# Reading an antibody interface, one question at a time

The target is a Polymerase beta nucleotidyltransferase domain-containing protein from Gammaproteobacteria.

Target sequence: MDCGLNERVIRQIQQVMAENPEIGKAILYGSRAKGNYRNGSDIDLTLIADNEASLILDSIYQLDEQLDALFLPYSFDLSILSEIDNSNLVQHIQRVGVVFYQKISKNSVEIS

Starting antibody, heavy and light variable domains, each numbered sequentially: VH: EVHLQQSGPELVKPGASVKMSCKTSGYTFTKHSMHWMKQSHGKSLEWIGGIYPKYDEITYNQKFKVRATLTVGRSSSTAYMDLRSLTSEDSAVYYCVRFFFIGGKLSYVWGAGTTVTVSS VL: DIVLTQSPGSLTVSLGQRATISCRASESLTFFGVSFLHWYQQKPGQSPKLLIYRGSKLSFGIPARFNGSGSGTDFALTINPVEADDVATYFCQQILSDPRTFGGGTKLEIK

Here is the predicted structure of the unmutated complex.
Amino acid sequence: MDCGLNERVIRQIQQVMAENPEIGKAILYGSRAKGNYRNGSDIDLTLIADNEASLILDSIYQLDEQLDALFLPYSFDLSILSEIDNSNLVQHIQRVGVVFYQKISKNSVEIS
Amino acid sequence: EVHLQQSGPELVKPGASVKMSCKTSGYTFTKHSMHWMKQSHGKSLEWIGGIYPKYDEITYNQKFKVRATLTVGRSSSTAYMDLRSLTSEDSAVYYCVRFFFIGGKLSYVWGAGTTVTVSS
Amino acid sequence: DIVLTQSPGSLTVSLGQRATISCRASESLTFFGVSFLHWYQQKPGQSPKLLIYRGSKLSFGIPARFNGSGSGTDFALTINPVEADDVATYFCQQILSDPRTFGGGTKLEIK
């Protein structure tokens, strides 16, 4: 959806996520998912582990450093969906959250 | 080790108020949420409300919102619950609960509980 | 409020057998593949202890003979094999929506 980021920025962020095999999905929420963002709005992303992978706090710190290395004019707010213990935030993500990144399944049936 | 130390038992009359405390000791990450639970004897648990320091937020179960106030003393790592206008239905054990990540896994640490007895 | 219905209210099993406890939610607790349901064990005179989070994940220090399964509105806790130390009451809790709510509990006893 329209989140106030151009396609190049989106692809750069998705590529960083793809370099982290423990990440199965990233869900965009907050003002950029709602469409009421401002130029300085954070990029709010909550992560979902790939099936059997372990997604831990150190994974978030590593991802944050990798995103910083892109030198984008945006701040990231990163979390792990299953670790959010704030019901209001969980409800917000349920209502407005959109898939920003999804890992391509390694064993998916291909139709070609 | 992480421990939650809850204040001692309270014996009070109907209409009174109580203020109970929950102090976190050991490793403390102030961004973790803390919750208050009520358990009447022989019954299930009821969630009273939560304190979410990461989001600067306090939320309540509407059932308790009029009579309960949750506060926190950040420098002392202590959470408090004031419960007002007590009736015999408020006789219960009140737990504080805080979650932590240990070895990458979620764990909830519970206090031992504060027993409140309301009798005439 | 989301209502959680546990069944049975109590059960009695022999040591070494399987025990299964059901929790049914009045609305789905699963979105984006994450289930917002926990399982607790409470022994007499003790505070509750987290066994399973997110429907199926073991909490720190919990043995693998505890297993959580299900999604949407139907969840189960399985204990296999049952050991003497498992005598307790078990509760499910949803954390999707305020107020967070609990099931009524299931009391496990050993023959």
């Amino acid at each position: 959806m329209d989140c106030g980021l151009n396609e190049r920025v989106i692809r750069q962020i998705q590529q960083v996520m793809a370099e982290n095999p423990e990440i199965g999905k990233a869900i965009l929420y907050g003002s950029r998912a709602k469409g009421n963002y401002r130029n300085g709005s954070d990029i709010d992303l909550t992560l979902i582990a790939d099936n059997e992978a372990s997604l831990i706090l150190d994974s978030i710190y590593q991802l944050d450093e990798q995103l910083d290395a892109l030198f984008l004019p945006y701040s990231f707010d990163l979390s792990i969906l299953s670790e959010i213990d704030n019901s209001n935030l969980v409800q917000h993500i349920q209502r407005v959250g959109v898939v920003f990144y999804q890992k391509i399944s390694k064993n998916s049936v291909e139709i070609s | 080790e992480v421990h939650l130390q809850q204040s001692g038992p309270e014996l009070v009359k109907p209409g009174a108020s109580v203020k109970m405390s929950c102090k976190t000791s050991g490793y403390t990450f102030t961004k973790h949420s803390m919750h208050w639970m009520k358990q009447s004897h022989g019954k299930s648990l009821e969630w009273i409300g939560g304190i979410y320091p990461k989001y600067d937020e306090i939320t309540y179960n509407q059932k308790f919102k009029v009579r309960a106030t949750l506060t926190v003393g950040r420098s002392s790592s202590t959470a408090y619950m004031d419960l007002r206008s007590l009736t015999s239905e408020d006789s219960a054990v009140y737990y504080c609960v805080r979650f932590f990540f240990i070895g990458g896994k979620l764990s909830y640490v519970w206090g031992a509980g504060t027993t409140v007895t309301v009798s005439s | 409020d989301i209502v959680l219905t546990q069944s049975p209210g109590s059960l009695t099993v022999s040591l070494g057998q399987r025990a299964t406890i059901s929790c049914r939610a009045s609305e789905s607790l699963t979105f984006f593949g994450v289930s917002f349901l926990h399982w607790y064990q409470q022994k007499p005179g003790q505070s509750p202890k987290l066994l399973i989070y997110r429907g199926s994940k073991l909490s720190f220090g919990i043995p693998a003979r505890f297993n959580g399964s299900g999604s949407g509105t139907d969840f189960a806790l399985t204990i296999n094999p049952v050991e003497a130390d498992d005598v307790a009451t078990y509760f499910c809790q949803q954390i999707l929506s305020d107020p967070r709510t609990f099931g009524g509990g299931t009391k496990l006893e050993i023959k």

The structures and binding effects described here are all computed by a prediction model; they are plausible guesses, not laboratory measurements.

## The heavy-chain CDR-H3 loop near E83

What happens when a flat aromatic ring becomes a smaller, branched aliphatic side chain? Heavy-chain F101 sits in CDR-H3 and packs against target E83. The first variant makes the swap F101->I. Predicted binding is improved over the starting design, so I101 joins the running best. I101 still packs against E83, while heavy-chain Y108 now packs on target D85 and light-chain I95 gains a backbone H-bond to target S87. Perhaps the smaller side chain lets the neighbors settle better, though the contacts only hint at this.

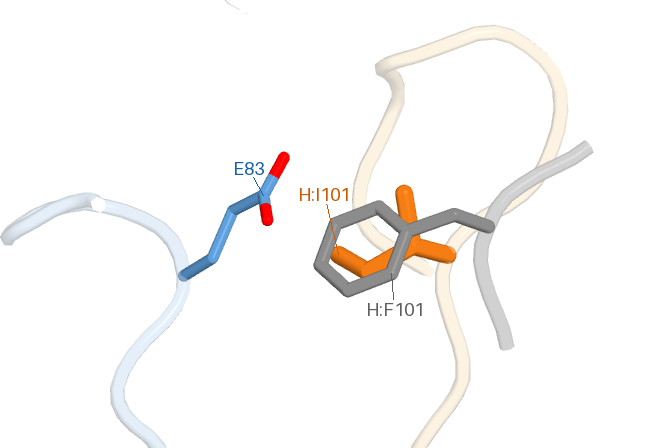
Close-up of heavy-chain F101->I beside target E83, with the old side chain in gray, the new one in orange and the target in blue. These views use one predicted model apiece and draw its polar contacts as dashes; the text counts only contacts that most of the models share.

## The light-chain CDR-L1 and CDR-L3 loops

Does a greasy patch always want the biggest greasy side chain? Light-chain F31, in CDR-L1, packs on target L81, V90, I93 and Q94. The next variant carries F31->L. The modelled interaction gets stronger, and L31 is kept. Yet L31 touches only I93 and Q94, and the one gain elsewhere is light-chain S97 packing on target Q91. The listed contacts don't explain the improvement.

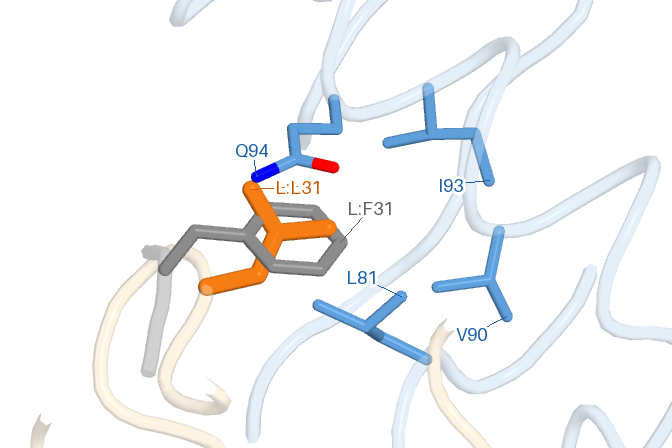
Close-up of light-chain F31->L with target L81, V90, I93 and Q94.

Now take two swaps together. Light-chain F32, in CDR-L1, packs on target I27, I48, I93, G97 and V99; light-chain L96, in CDR-L3, offers only a backbone H-bond to Q91. What do F32->Y and L96->F do as a pair? Predicted binding improves again, and both enter the running best. Y32 packs on I27, I48 and L81 and H-bonds to the backbone of G97. F96 keeps its backbone H-bond and adds packing on V90, Q91 and Q94. Tyrosine's mix of ring and hydroxyl plausibly suits a greasy site with an exposed backbone polar group, but this pair can't divide the credit.

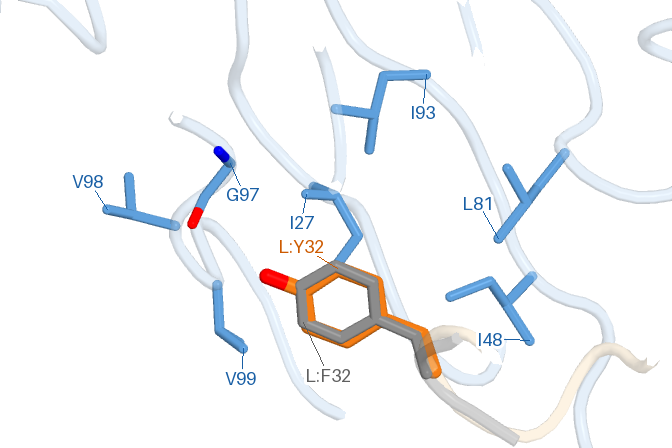
Close-up of light-chain F32->Y with target I27, I48, L81, I93, G97, V98 and V99.

How much does the new ring at light-chain 96 matter by itself? The variant F96->A removes it, and with it the packing on V90, Q91 and Q94. Predicted binding is essentially unchanged, and the running best keeps F96. A96 retains a backbone H-bond with Q91. Nearby, light-chain S97 H-bonds to Q91 and D98 to the backbone of N88, while heavy-chain L106 loses E83 and light-chain I95 loses S87. The new polar contacts may offset the lost packing.

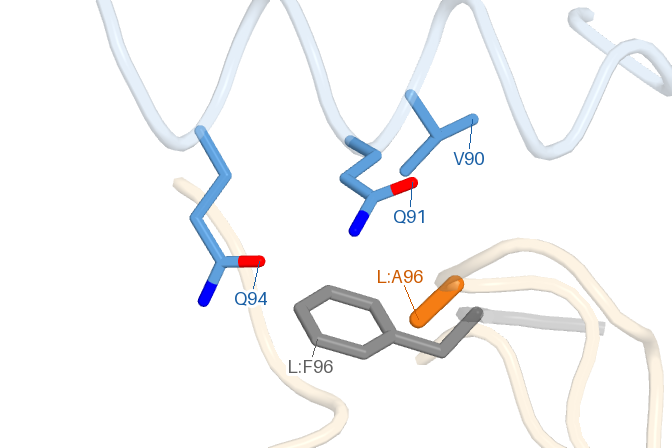
Close-up of light-chain F96->A with target V90, Q91 and Q94.

## Both chains around D85

Heavy-chain S33, in CDR-H1, H-bonds to target D85; light-chain Y32 makes the contacts just described. What if the first gains a ring and the second loses its hydroxyl, through S33->Y and Y32->F? The modelled interaction gets weaker, and neither swap is kept. Y33 packs on D85 without the H-bond, and F32 packs on I27, I93, G97 and V99 but no longer H-bonds to G97. Two lost polar contacts are a reasonable suspect, although the swaps aren't separated.

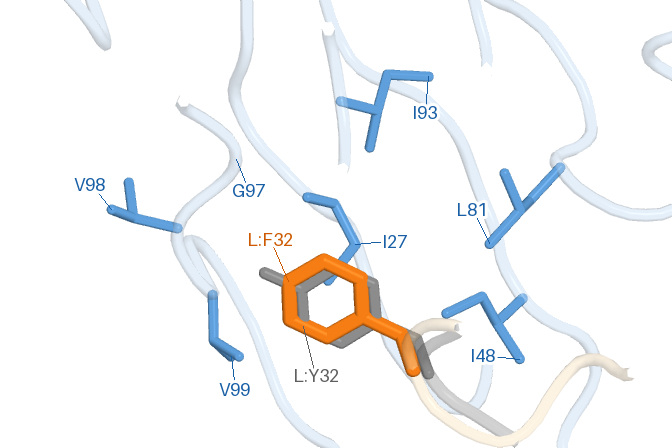
Close-up of light-chain Y32->F with target I27, I48, L81, I93, G97, V98 and V99.

Next, consider a positive charge facing a negative one. Light-chain R100, in CDR-L3, forms a salt bridge with D85 and H-bonds to its backbone. What follows when R100->S arrives together with L31->F, which replaces a side chain packed on I93 and Q94? Predicted binding is sharply reduced, so the running best stands. F31 regains L81 alongside I93 and Q94, but S100 merely grazes S87, and heavy-chain Y108 loses its contacts with D85. Losing the charge pairing is the likelier cause, though the variant doesn't isolate it.

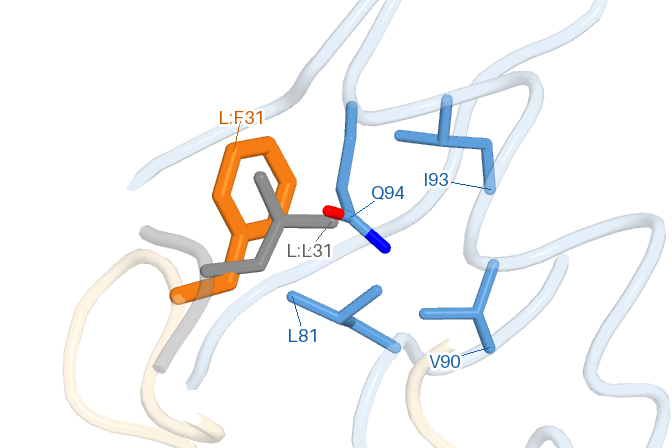
Close-up of light-chain L31->F with target L81, V90, I93 and Q94.

Can CDR-H3 take larger, more polar aromatics? Heavy-chain F99 packs on D85, and heavy-chain L106 packs on E83. The variant combines F99->W with L106->Y. Predicted binding barely moves, and F99 and L106 remain. W99 still packs on D85 and H-bonds to the backbone of E83; Y106 packs on E83 and H-bonds to it, while heavy-chain I101 loses its contact there. The added H-bonds may simply be balanced by that loss.

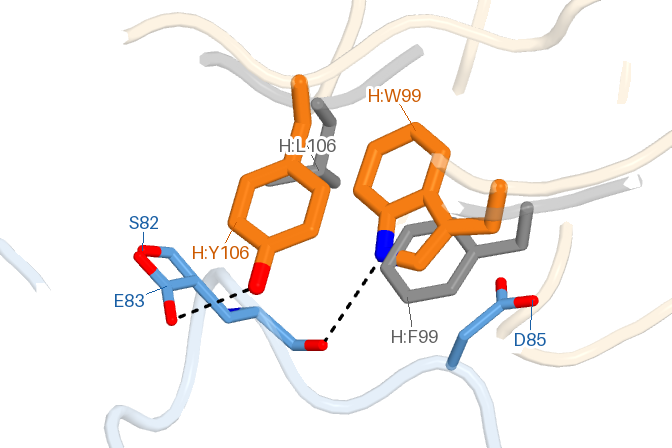
Close-up of heavy-chain F99->W and L106->Y with target S82, E83 and D85.

Is it arginine itself that matters at light-chain 100, or would another positive side chain do? The next variant swaps R100->K, along with D98->L in the same loop, where D98 H-bonds to S87. The prediction holds level, and R100 and D98 stay. K100 keeps an H-bond to the backbone of D85, though the salt bridge is no longer seen; L98 packs on S87 instead of H-bonding. Retaining a positive charge near D85 may be what preserves the result.

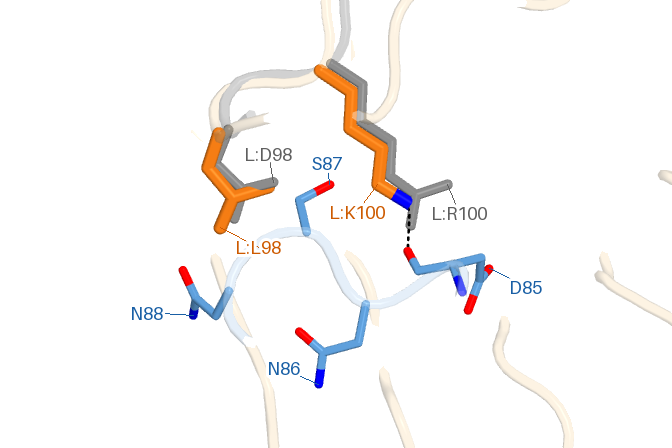
Close-up of light-chain R100->K and D98->L with target D85, N86, S87 and N88.

## Loop backbones, charge and shape

If a residue works through its backbone, does its side chain matter? Light-chain I95, in CDR-L3, makes a backbone H-bond to S87, and this variant has I95->L. There is no real change in predicted binding, and I95 remains. L95 makes the same backbone H-bond, and light-chain L31 additionally packs on L81. Two aliphatic side chains of equal size plausibly leave the backbone free to do the same job.

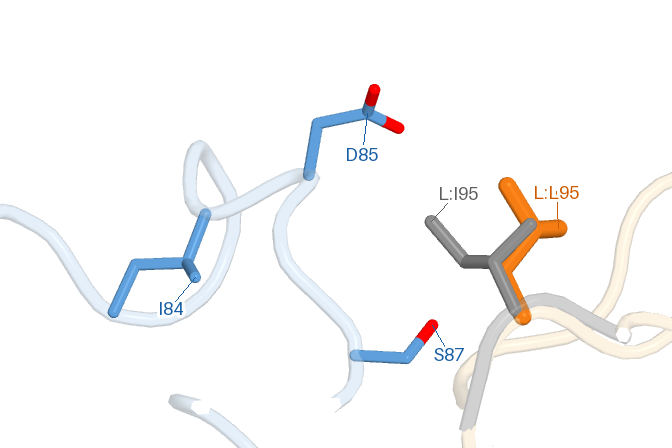
Close-up of light-chain I95->L with target I84, D85 and S87.

What does an acid do where a ring packs on an acid? Heavy-chain F99 packs on D85; G104, also in CDR-H3, has only slight contact with I56 and E83. The swaps are F99->D and G104->A. Predicted binding drops steeply, and both are discarded. D99 places a negative charge close to D85, and heavy-chain S33 and H35 lose their H-bonds to that residue, as E57 does to N86. Charge repulsion is the natural inference, with the caveat that G104->A came along.

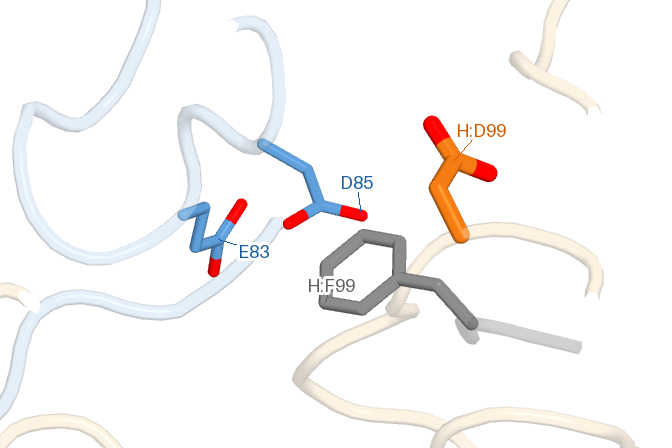
Close-up of heavy-chain F99->D with target E83 and D85.

Does the branching of an aliphatic side chain matter at light-chain 31? L31 packs on I93 and Q94, and the variant is L31->I. Predicted binding is about the same, and L31 stays. I31 packs on L81 and Q94, so one greasy contact is exchanged for another, which fits the level result.

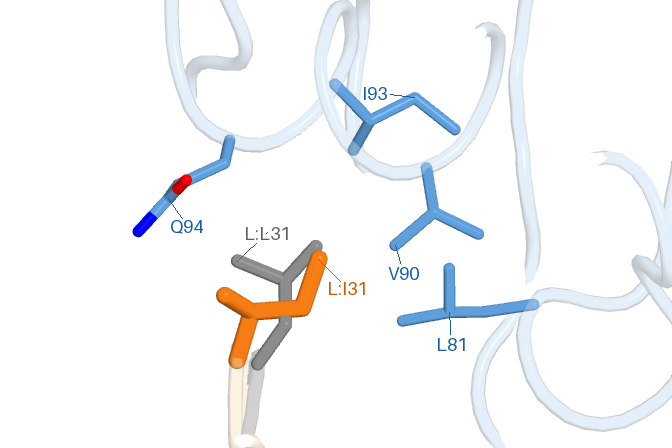
Close-up of light-chain L31->I with target L81, V90, I93 and Q94.

And what if light-chain Y32 keeps its greasiness but gives up both ring and hydroxyl? It packs on I27, I48 and L81 and H-bonds to the backbone of G97; here the only swap is Y32->L. The modelled interaction weakens, and Y32 is retained. L32 packs on the same three residues but has no H-bond to G97. With packing partners unchanged, the missing polar contact is the simplest explanation.

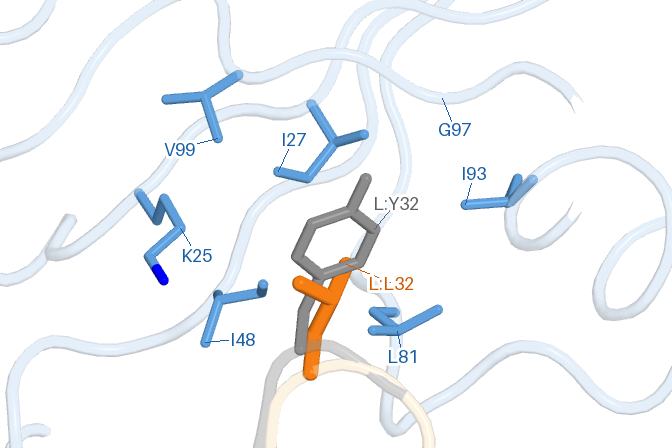
Close-up of light-chain Y32->L with target K25, I27, I48, L81, I93, G97 and V99.

## CDR-H2 at N86, and the neighboring loops

Could a small acid replace a ring beside an amide? Heavy-chain Y52, in CDR-H2, packs on target N86, and the variant makes Y52->D. Predicted binding is unchanged, leaving Y52 in place. D52 H-bonds to N86, while heavy-chain L106 loses its packing on E83. An H-bond seems to be a fair trade for the ring's packing.

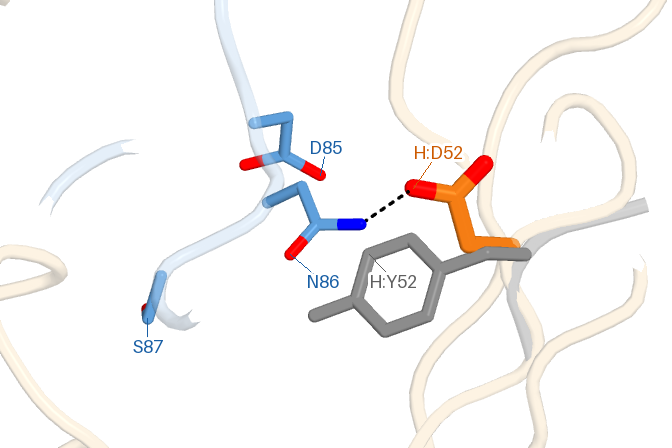
Close-up of heavy-chain Y52->D with target D85, N86 and S87.

How do a smaller greasy side chain and a new acid fare together? Heavy-chain F99 packs on D85; light-chain F96 packs on V90, Q91 and Q94 and makes its backbone H-bond to Q91. The swaps are F99->L and F96->D. Predicted binding is reduced, so neither survives. L99 still packs on D85. D96 keeps the backbone H-bond and adds a side-chain one to Q91, but loses the packing on V90 and Q94. A charged side chain may suit V90's greasy surroundings poorly, though L99 could share the blame.

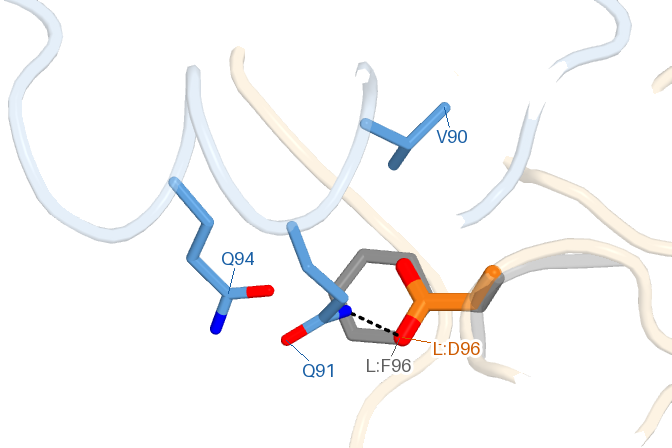
Close-up of light-chain F96->D with target V90, Q91 and Q94.

Back at heavy-chain 52, where Y52 packs on N86, what does a long positive side chain do? The variant is Y52->K. The modelled interaction is weaker, and Y52 stays. K52 finds no lasting contact with the target, and heavy-chain E57 loses its H-bond to N86. Unlike D52, lysine puts nothing in place of the lost packing.

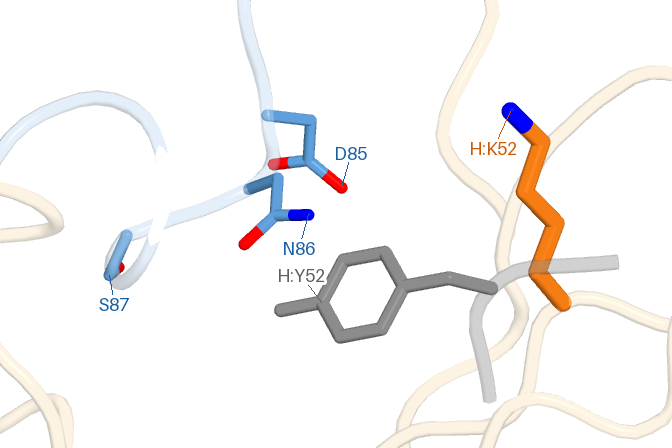
Close-up of heavy-chain Y52->K with target D85, N86 and S87.

Heavy-chain Y108, in CDR-H3, both packs on D85 and H-bonds to it. Can a polar side chain without a ring stand in, when light-chain Y32, with its packing and its H-bond to G97, also changes? The swaps are Y108->Q and Y32->F. Predicted binding falls, and both tyrosines remain. Q108 has no steady contact, heavy-chain H35 loses D85, and F32 packs on I27, I48, I93, G97 and V99 without the H-bond. Lost polar contacts on both chains fit the drop, but their shares are unknown.

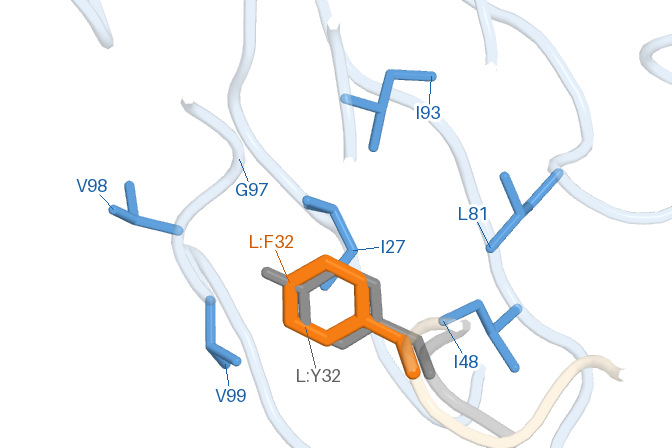
Close-up of light-chain Y32->F with target I27, I48, L81, I93, G97, V98 and V99.

Is there room for a little more grease at light-chain 34? V34, in CDR-L1, packs on L81 and S82, and the variant is V34->I. Predicted binding stays put, and so does V34. I34 packs on the same two residues, while heavy-chain L106 loses E83. One extra carbon apparently finds no new partner.

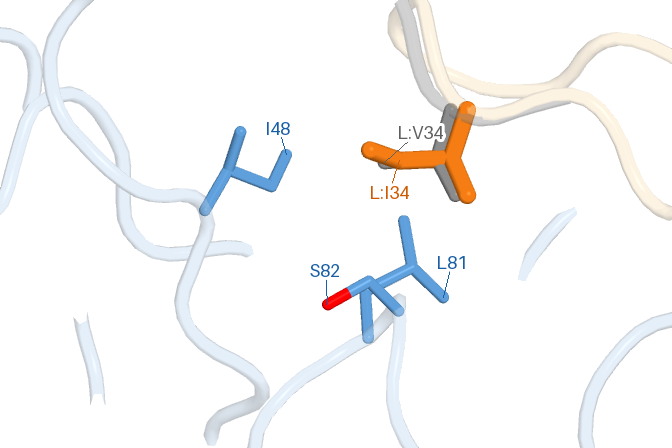
Close-up of light-chain V34->I with target I48, L81 and S82.

## The whole interface

The overall best design therefore carries heavy-chain F101->I and light-chain F31->L, F32->Y and L96->F. Its predicted binding is much improved over the start, and the model is confident in the interface.

Final design: VH: EVHLQQSGPELVKPGASVKMSCKTSGYTFTKHSMHWMKQSHGKSLEWIGGIYPKYDEITYNQKFKVRATLTVGRSSSTAYMDLRSLTSEDSAVYYCVRFFIIGGKLSYVWGAGTTVTVSS VL: DIVLTQSPGSLTVSLGQRATISCRASESLTLYGVSFLHWYQQKPGQSPKLLIYRGSKLSFGIPARFNGSGSGTDFALTINPVEADDVATYFCQQIFSDPRTFGGGTKLEIK

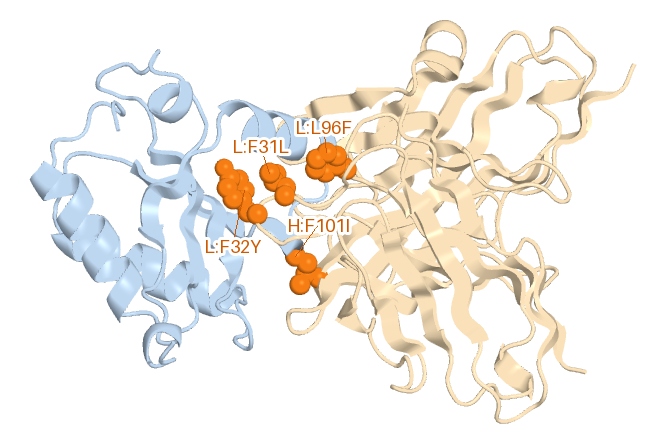
The whole final complex, with the target in pale blue, the binder in pale orange and the side chains that differ from the start as orange spheres.

So what does this target want from a binder, as far as the predictions go? At D85, they favor a positive side chain at light-chain 100, where lysine appears to serve as well as arginine, and an uncharged ring at heavy-chain 99. An acid at 99 is best avoided, though it was seen only alongside another swap. Heavy-chain S33 and Y108 also meet D85; changing either coincided with weaker predictions, always with light-chain Y32->F present.

On the greasy strands, light-chain 32 favors tyrosine: leucine alone is worse, while phenylalanine's later setbacks came only in pairs. Light-chain 31 accepts leucine or isoleucine, and leucine is favored over the original phenylalanine. Heavy-chain 101 favors isoleucine over phenylalanine beside E83.

Heavy-chain 52 needs a side chain that engages N86, as tyrosine or aspartate does and lysine does not. Light-chain 96 tolerates phenylalanine or alanine, with aspartate doubtful. Light-chain 34 and 95 accept modest aliphatic changes, so they offer freedom rather than leverage.